Antibody recognition of a Bacteroidota C-type lysozyme inhibitor domain-containing protein

The antibody Fv in this study covers a patch of strands and loops on a C-type lysozyme inhibitor domain-containing protein from Bacteroidota. The surface mixes acidic side chains and lysines with tyrosines and aliphatic residues.

Target sequence: MRHTYLFVLLTFVATSISTSCIKEKETQPMSCVLETANAVFTEASIEVTYTLEVSGDYQVASFYYYDETGKVIIENPTGPSSITVALTNQKLLKAGAEGSVKTGAMKVSYTAQTNTNLYTGSDQCVQTTQ

Starting antibody: VH: EVQLVESGGALVQPGRSLRLSCAASGFTFSSYAMHWVRQAPGKGLEWVSGITGSSSRTGYADSVKGRFTISRDNAKNSLYLQVNSLRAEDTALYYCVKIDLLNVGPDDAGYYLAYWGQGTLVTVSS VL: DIVMTQFPLSLPVTPGEPASISCRSSQSSPFSSSDSELDWYLQKPGQSPQLLIYLASNRASGVPDRFSGSGSGTDFTLKISRVEAEDVGVYYCMQDERWKTFGQGTRLEIK

This is the structural model for those sequences.
């Protein structure tokens, strides 16, 4: 944790200094724009799992993933999400999210495991209290 | 070779219904999203509806929502559009369209409206 | 639905001269990235539409270097550095983030 100006406060405990407490525990929201790397699988079929993970004090404006139609957007998701999509014949694997965190985290990822390959991608946004 | 052949267009009175069909060949039909796009005579393109390969998701333009229903029969390699409560502004050539992936690199991949049929003409006139 | 607005709707051009077509979305892409799902299609007379540009700035296979796309957010531009006779047709922008919406089209003609 970052220290506060407590040393200044000690100098005026015997005085009438009207020093307001610094709200150092009040972390400002950090903007998050998340985007995984792209992958295009070569297998005849796969199942890909797209995941939105969240923790702490967050707000997710949107979460997206790709199915065979293109981008699929989920607006204002209320919490974590896990979506499994069955895909065939060389489809795009990609996910992203936009939002903010105050003291918390947002992470997007995908995973597809085949007999011969592992397809993964992720991106995250983390802010801790200091 | 990808082929898309539409049928079912006709001249009809307002308020009537039609079922448009698209016979698909030359690709694994169930693996691809399909779309209907229309073009009124002398006008621009208008996306009408789309459907995933498994029919798990469908979408509609606001202009047709509640009146049109997209469906597919993967065993018959066929796409359908049920067009109800037809209006004069629904007069158009209706295209069956297959989406495909354009992949030129890991940062340059995207989907697009790749293959278009010849269209089937719907005319709504009193 | 997202509304896509093109300008101009009619574009007469002298061969060899540049041309520029604007497209504006009623809503910005929800993701401020280089991956704006904005495509450009050309419908030549008597033909089906063909892809020119995808993801705002990438040329499709076989599209000449004289075509370029740019833009992000709500504002996008297609440029043709030197118009040729074969470029005649109607140009459409299309958003591809929330299903699909075409612009009204821009008719390019040789004057």
């Amino acid at each position: 944790m970052r220290h506060t100006y407590l040393f200044v406060l000690l100098t005026f405990v015997a005085t009438s200094i009207s020093t307001s407490c610094i709200k150092e525990k009040e972390t400002q929201p950090m903007s998050c724009v998340l985007e995984t790397a792209n992958a295009v699988f070569t297998e005849a079929s796969i199942e890909v799992t797209y995941t939105l993970e969240v923790s702490g004090d967050y707000q997710v404006a949107s979460f997206y993933y790709y199915d065979e139609t293109g981008k699929v957007i989920i607006e204002n998701p209320t919490g974590p999400s896990s979506i499994t999509v069955a895909l065939t014949n060389q489809k795009l694997l990609k996910a992203g999210a936009e939002g903010s965190v105050k003291t918390g985290a947002m992470k997007v990822s995908y995973t597809a495991q085949t007999n011969t390959n592992l397809y993964t991608g992720s991106d995250q946004c983390v802010q801790t209290t200091q | 070779e990808v082929q898309l052949v539409e049928s079912g267009g006709a001249l009809v009175q307002p308020g009537r219904s039609l079922r448009l069909s698209c016979a698909a060949s030359g690709f694994t039909f169930s693996s691809y999203a399909m779309h209907w796009v229309r073009q009124a005579p002398g006008k621009g393109l208008e996306w009408v509806s789309g459907i995933t390969g498994s029919s798990s998701r469908t979408g509609y333009a606001d202009s047709v929502k509640g009146r049109f229903t997209i469906s597919r029969d993967n065993a018959k390699n066929s796409l359908y559009l049920q067009v109800n409560s037809l209006r004069a502004e629904d007069t158009a050539l209706y295209y069956c369209v297959k989406i495909d992936l354009l992949n030129v690199g890991p940062d340059d991949a995207g989907y697009y409206l790749a293959y278009w049929g010849q269209g089937t003409l719907v005319t709504v006139s009193s | 639905d997202i509304v896509m607005t093109q300008f101009p709707l009619s574009l007469p051009v002298t061969p060899g001269e540049p041309a520029s077509i604007s497209c504006r979305s009623s809503q910005s892409s929800p993701f401020s990235s280089s991956d704006s799902e904005l495509d450009w299609y050309l419908q030549k007379p008597g033909q089906s539409p063909q892809l020119l540009i995808y993801l705002a700035s990438n040329r499709a296979s076989g599209v000449p270097d004289r075509f370029s796309g740019s833009g992000s957010g709500t504002d996008f531009t297609l440029k043709i550095s030197r118009v040729e006779a074969e470029d005649v047709g109607v140009y459409y922008c299309m958003q591809d983030e929330r299903w699909k919406t075409f612009g009204q089209g821009t008719r390019l003609e040789i004057k």

Every structure and outcome here reflects how a predictive model sees the interface, and none comes from an experiment. Antibody residues are marked HC (heavy chain) or LC (light chain), while target residues have no prefix. Numbering is sequential along each chain. Each mutant is compared with its parent, the best design up to that point.

1. HC T52S is expected to help, and the mutant becomes the parent. The CDR-H2 threonine rests against the loop residues E68 and T69, whereas serine, one methyl group smaller, only grazes them. Two contacts elsewhere also disappear, so the contacts do not explain the gain.

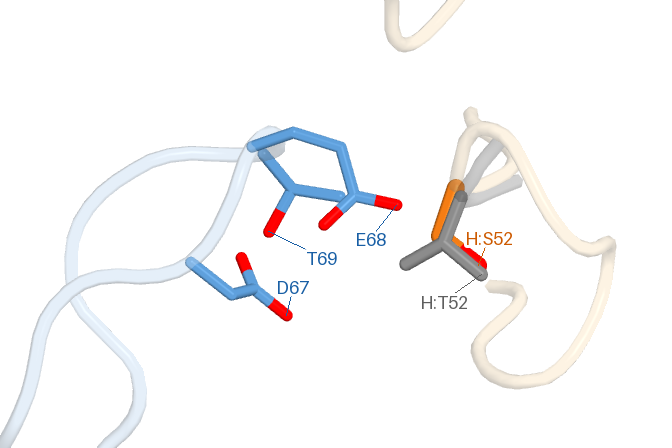
HC T52S beside D67, E68 and T69, with the old side chain gray, the new one orange and target residues blue. Each close-up shows one of several predicted models, with close polar atoms joined by dashes; the discussion ignores those that don't recur across predictions.

2. With HC S54D, predicted affinity is lower. The CDR-H2 serine scarcely reaches E68, and aspartate puts a negative charge close to that glutamate. Repulsion is the likely cost, and serine stays.

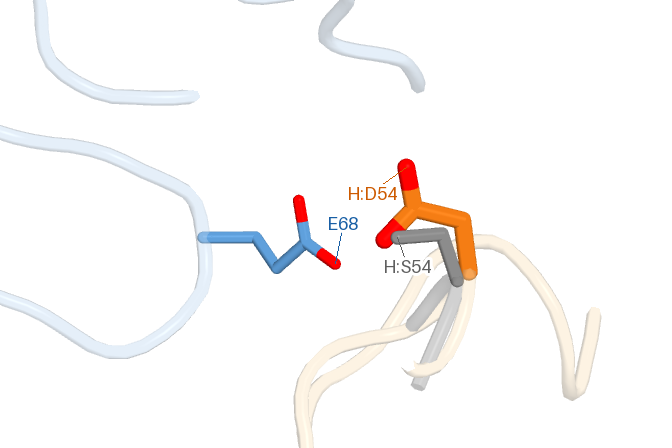
HC S54D beside E68.

3. HC I99L is predicted to be beneficial and is carried forward. Both isomers lie against T69 from CDR-H3. With leucine, HC N103 meets V40, HC A33 regains contact with E68, and HC P106 recovers a backbone hydrogen bond to N38. The different branching may let the surrounding loops settle better.

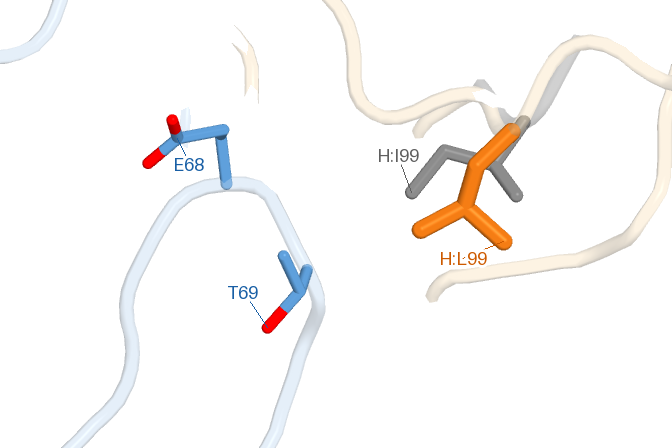
HC I99L with E68 and T69.

4. Together, HC S31D and LC S36K are predicted to be neutral, and neither is kept. In CDR-H1, aspartate reproduces serine's hydrogen bonds to T88 and N89, and the backbone bond to K91 persists. LC position 36 has no stable target contact in either form, so the interface changes little.

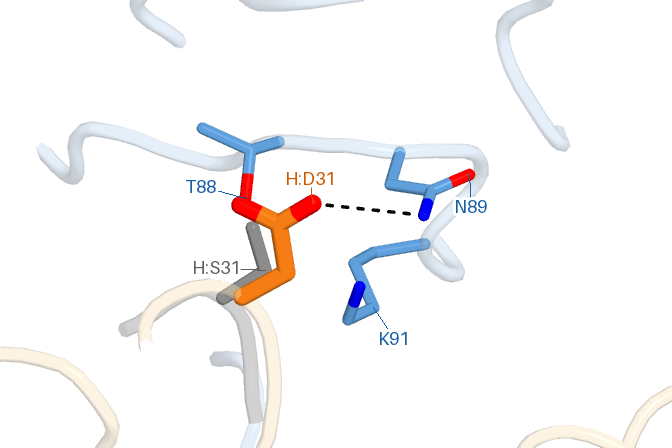
HC S31D with T88, N89 and K91.

5. HC V104T leaves predicted affinity about the same. Neither side chain engages the target consistently, which probably explains why this CDR-H3 position accepts a hydroxyl in place of a methyl. The parent is unchanged.

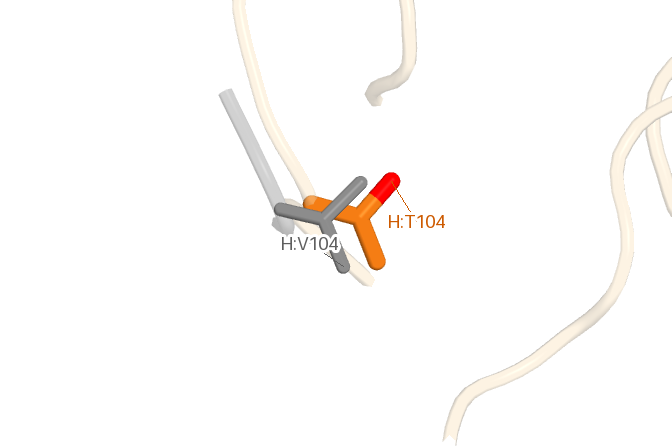
HC V104T, with no target residue near enough to show.

6. HC Y111F is expected to hurt badly. This CDR-H3 tyrosine nestles among Y66, G70, K91 and L92 and hydrogen-bonds to the backbone of D67 and L92. Phenylalanine still meets Y66 and G70 and adds Q90, but loses both bonds, while CDR-H1 lets go of K91. The hydroxyl appears to anchor the ring between two target loops.

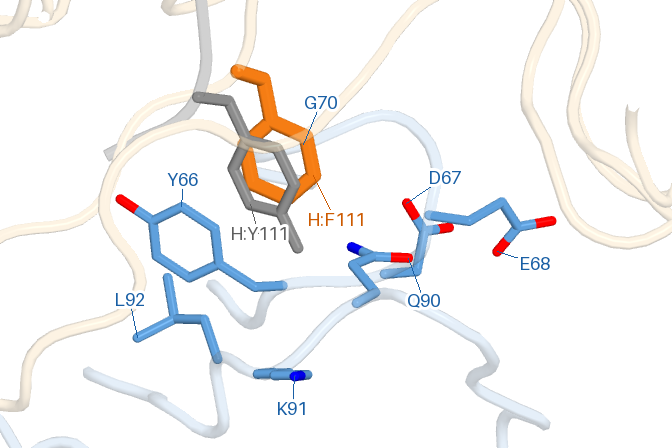
HC Y111F among Y66, D67, G70, Q90, K91 and L92.

7. Predicted affinity is much lower for HC R57K. Lysine preserves the salt bridge from CDR-H2 to D67 and the hydrogen bond to T69, but gives up arginine's contact with V72. Positive charge alone seems insufficient, perhaps because the site also uses the reach and flat face of the guanidinium group.

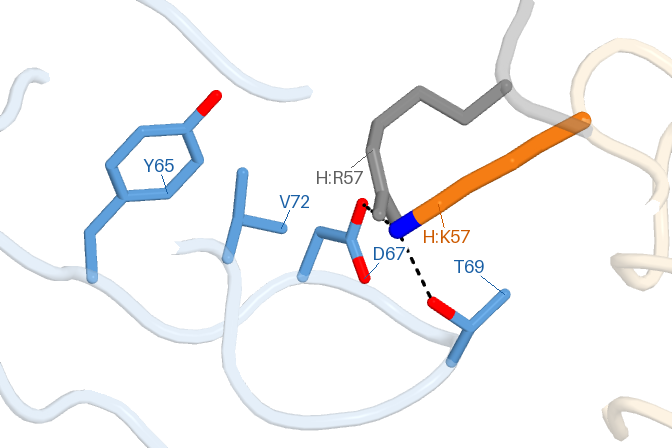
HC R57K with Y65, D67, T69 and V72.

8. LC P30R is predicted to be strongly deleterious. The CDR-L1 proline only brushes E98, whereas arginine forms a salt bridge with E75. However, HC L101 loses V40 and HC P106 loses N38. Proline may maintain a loop shape worth more than the added ion pair.

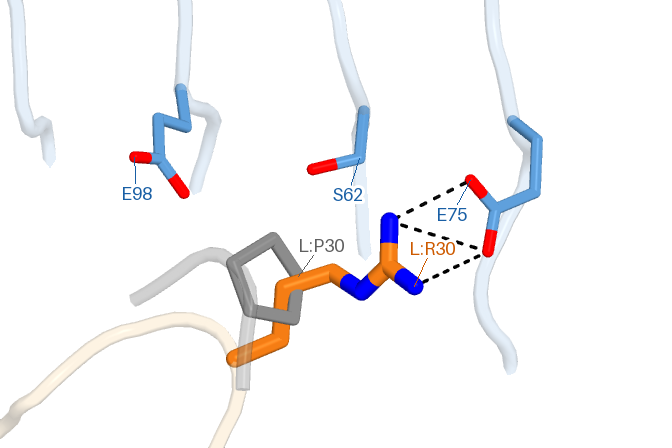
LC P30R with S62, E75 and E98.

9. When HC L99F is combined with HC D107L, the modelled interface deteriorates sharply. In the parent, the leucine contacts T69 and the aspartate lies at the fringe of N38. The mutant cannot be placed reliably on the target. Crowding by the phenyl ring is plausible, but neither mutation can be blamed individually.

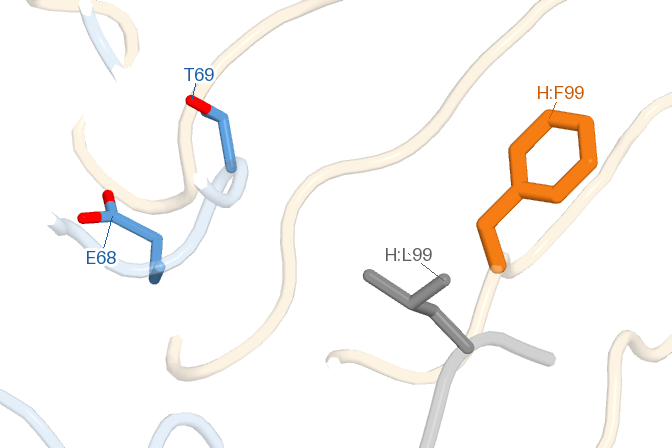
HC L99F with E68 and T69.

10. HC S31I lowers predicted affinity greatly. Isoleucine leans on T88 but forfeits serine's hydrogen bonds to T88 and N89, along with the backbone bond to K91. Since aspartate keeps these bonds and is tolerated in mutant 4, the site appears to need a small polar side chain.

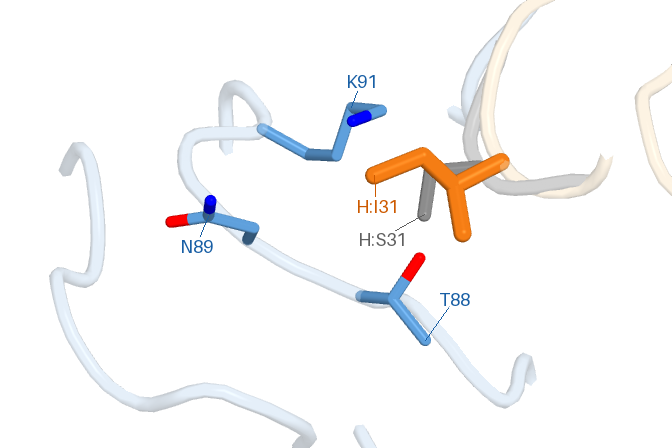
HC S31I with T88, N89 and K91.

11. HC L101P is expected to hurt substantially. The CDR-H3 leucine covers V40, Q90 and K91, whereas proline contacts N89 instead, and CDR-H1 loses hydrogen bonds to T88 and K91. Shorter nonpolar reach and a constrained backbone could both contribute.

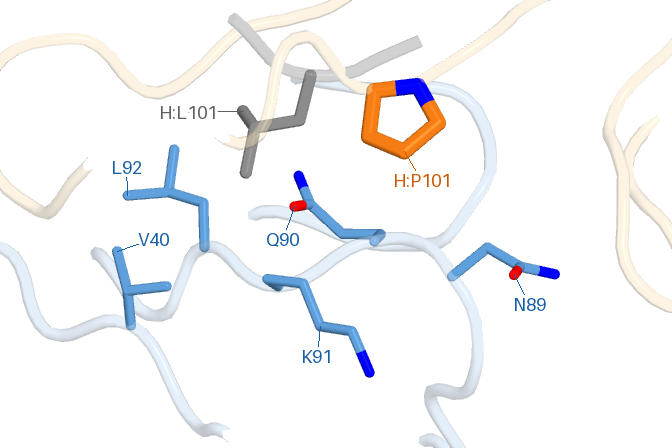
HC L101P among V40, N89, Q90, K91 and L92.

12. With HC I51F, the modelled interface deteriorates severely. Isoleucine makes only glancing contact with T69, and the mutant has no dependable docked structure, so contacts offer no explanation. The larger ring might disturb the internal packing that supports CDR-H2.

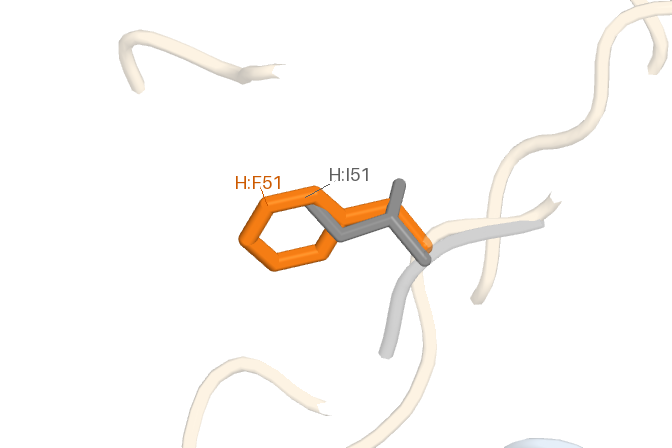
HC I51F overlaid on the parent's pose, with no target residue near enough to show.

13. HC G53E is predicted to be deleterious. Glutamate retains glycine's backbone hydrogen bond to E68, presses against that residue and gains a hydrogen bond to T88. It also brings two carboxylates together. As in mutant 2, an acid near E68 seems costly, here despite the extra contacts.

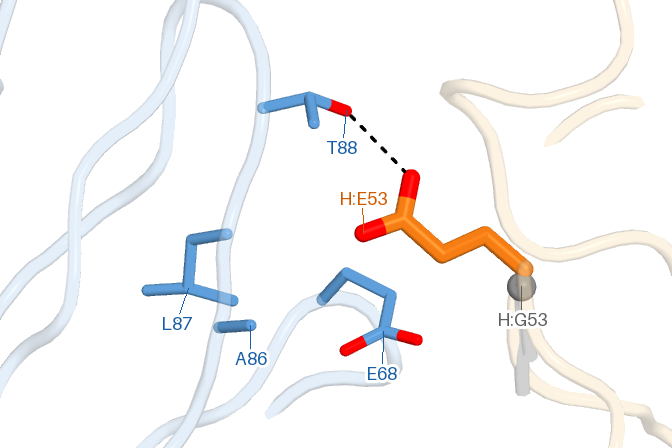
HC G53E with E68, A86, L87 and T88.

14. For HC Y111M, predicted affinity is far lower. Methionine merely skims E68 and G70, supplying neither tyrosine's broad packing nor its bonds to the target backbone. Taken with the phenylalanine mutant, this suggests that hydrophobic bulk cannot replace a ring bearing a hydroxyl.

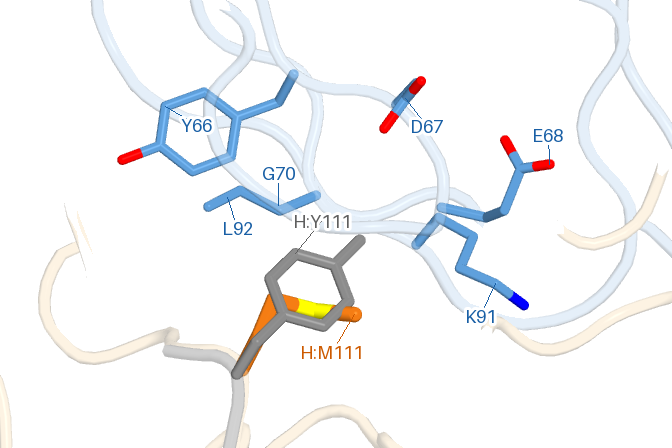
HC Y111M among Y66, D67, E68, G70, K91 and L92.

15. The pair LC S32M and LC E97I is expected to hurt considerably. Methionine gains a backbone hydrogen bond to E98 where serine has no lasting contact. In CDR-L3, glutamate lies against K71 and I73 and forms a salt bridge with the lysine, while isoleucine hardly reaches either. Losing that bridge is a plausible cause, although LC E37 forms another to K71 and the mutations are not tested separately.

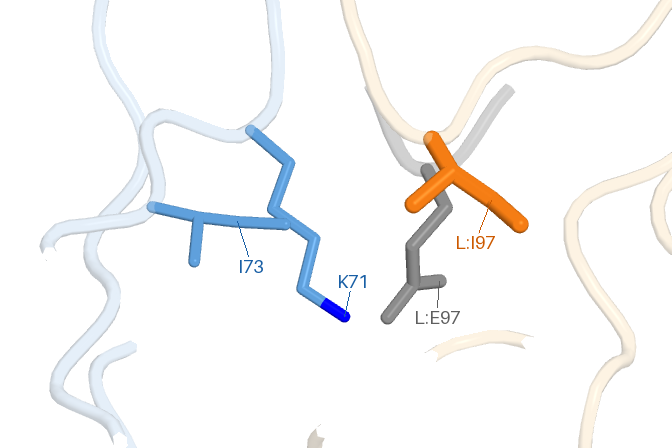
LC E97I with K71 and I73.

16. LC W99F is predicted to be highly deleterious. The CDR-L3 tryptophan rests on T69, but the mutant's placement is too uncertain for its contacts to be read. The smaller ring may fail to fill the space occupied by the indole. Mutant 3 remains the parent.

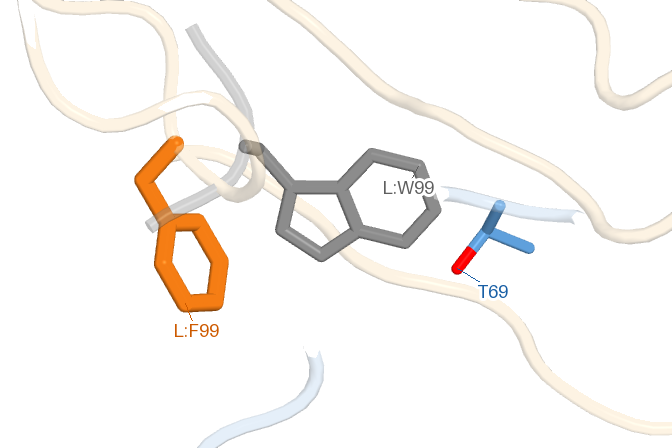
LC W99F beside T69.

17. With LC S32I and LC K100R, the modelled interface improves, and both are kept. Unlike the unengaged serine, isoleucine settles against Y64, I73 and E98, a partly hydrophobic strand surface. Arginine hydrogen-bonds to the backbone of T69, a residue that lysine only grazes. LC S34 also gains a backbone bond to E35, and LC D35 no longer sits close to that acid. Either mutation, or both, could supply the benefit.

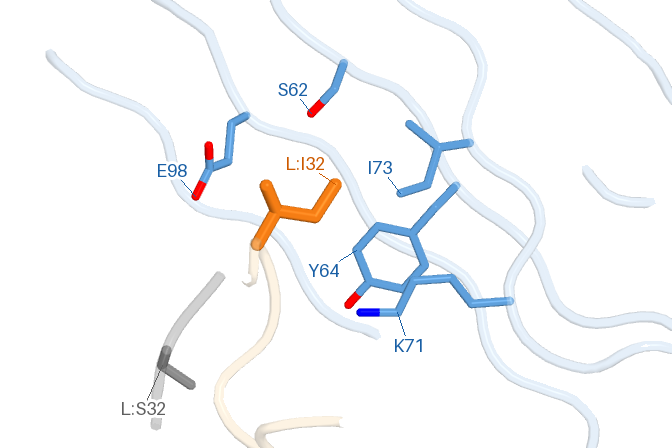
LC S32I with S62, Y64, K71, I73 and E98, the earlier antibody overlaid on the mutant's pose.

Mutant 17 is the best design overall. It carries HC T52S, HC I99L, LC S32I and LC K100R, and its predicted affinity is much higher than that of the starting antibody, with a confidently modelled interface.

Final antibody: VH: EVQLVESGGALVQPGRSLRLSCAASGFTFSSYAMHWVRQAPGKGLEWVSGISGSSSRTGYADSVKGRFTISRDNAKNSLYLQVNSLRAEDTALYYCVKLDLLNVGPDDAGYYLAYWGQGTLVTVSS VL: DIVMTQFPLSLPVTPGEPASISCRSSQSSPFISSDSELDWYLQKPGQSPQLLIYLASNRASGVPDRFSGSGSGTDFTLKISRVEAEDVGVYYCMQDERWRTFGQGTRLEIK

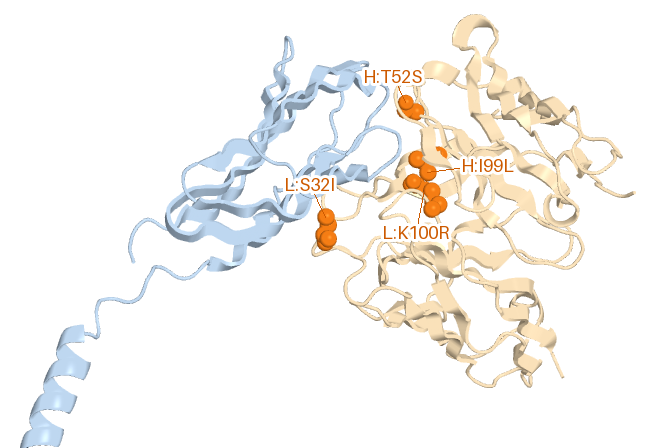
The whole final complex, with the target pale blue, the antibody pale orange and side chains that differ from the start as orange spheres.

The predictions favor a binder that surrounds the target loop from D67 to G70. They call for tyrosine at HC 111 to link the backbones of D67 and L92, arginine at HC 57 to span D67, T69 and V72, and leucine at HC 99 and tryptophan at LC 99 against T69. Serine is preferred to threonine at HC 52.

Around that center, they favor a small hydrogen-bonding residue at HC 31 for T88 and N89, leucine at HC 101 for V40 and K91, and probably glutamate at LC 97 for K71. Isoleucine at LC 32 and arginine at LC 100 are supported as a pair.

They argue against acids at HC 53 or HC 54 near E68, and against disturbing HC I51 or LC P30, which hardly touch the target but may shape their loops. On this surface, a conservative replacement can carry a large predicted cost, and an added salt bridge or hydrogen bond does not assure a gain.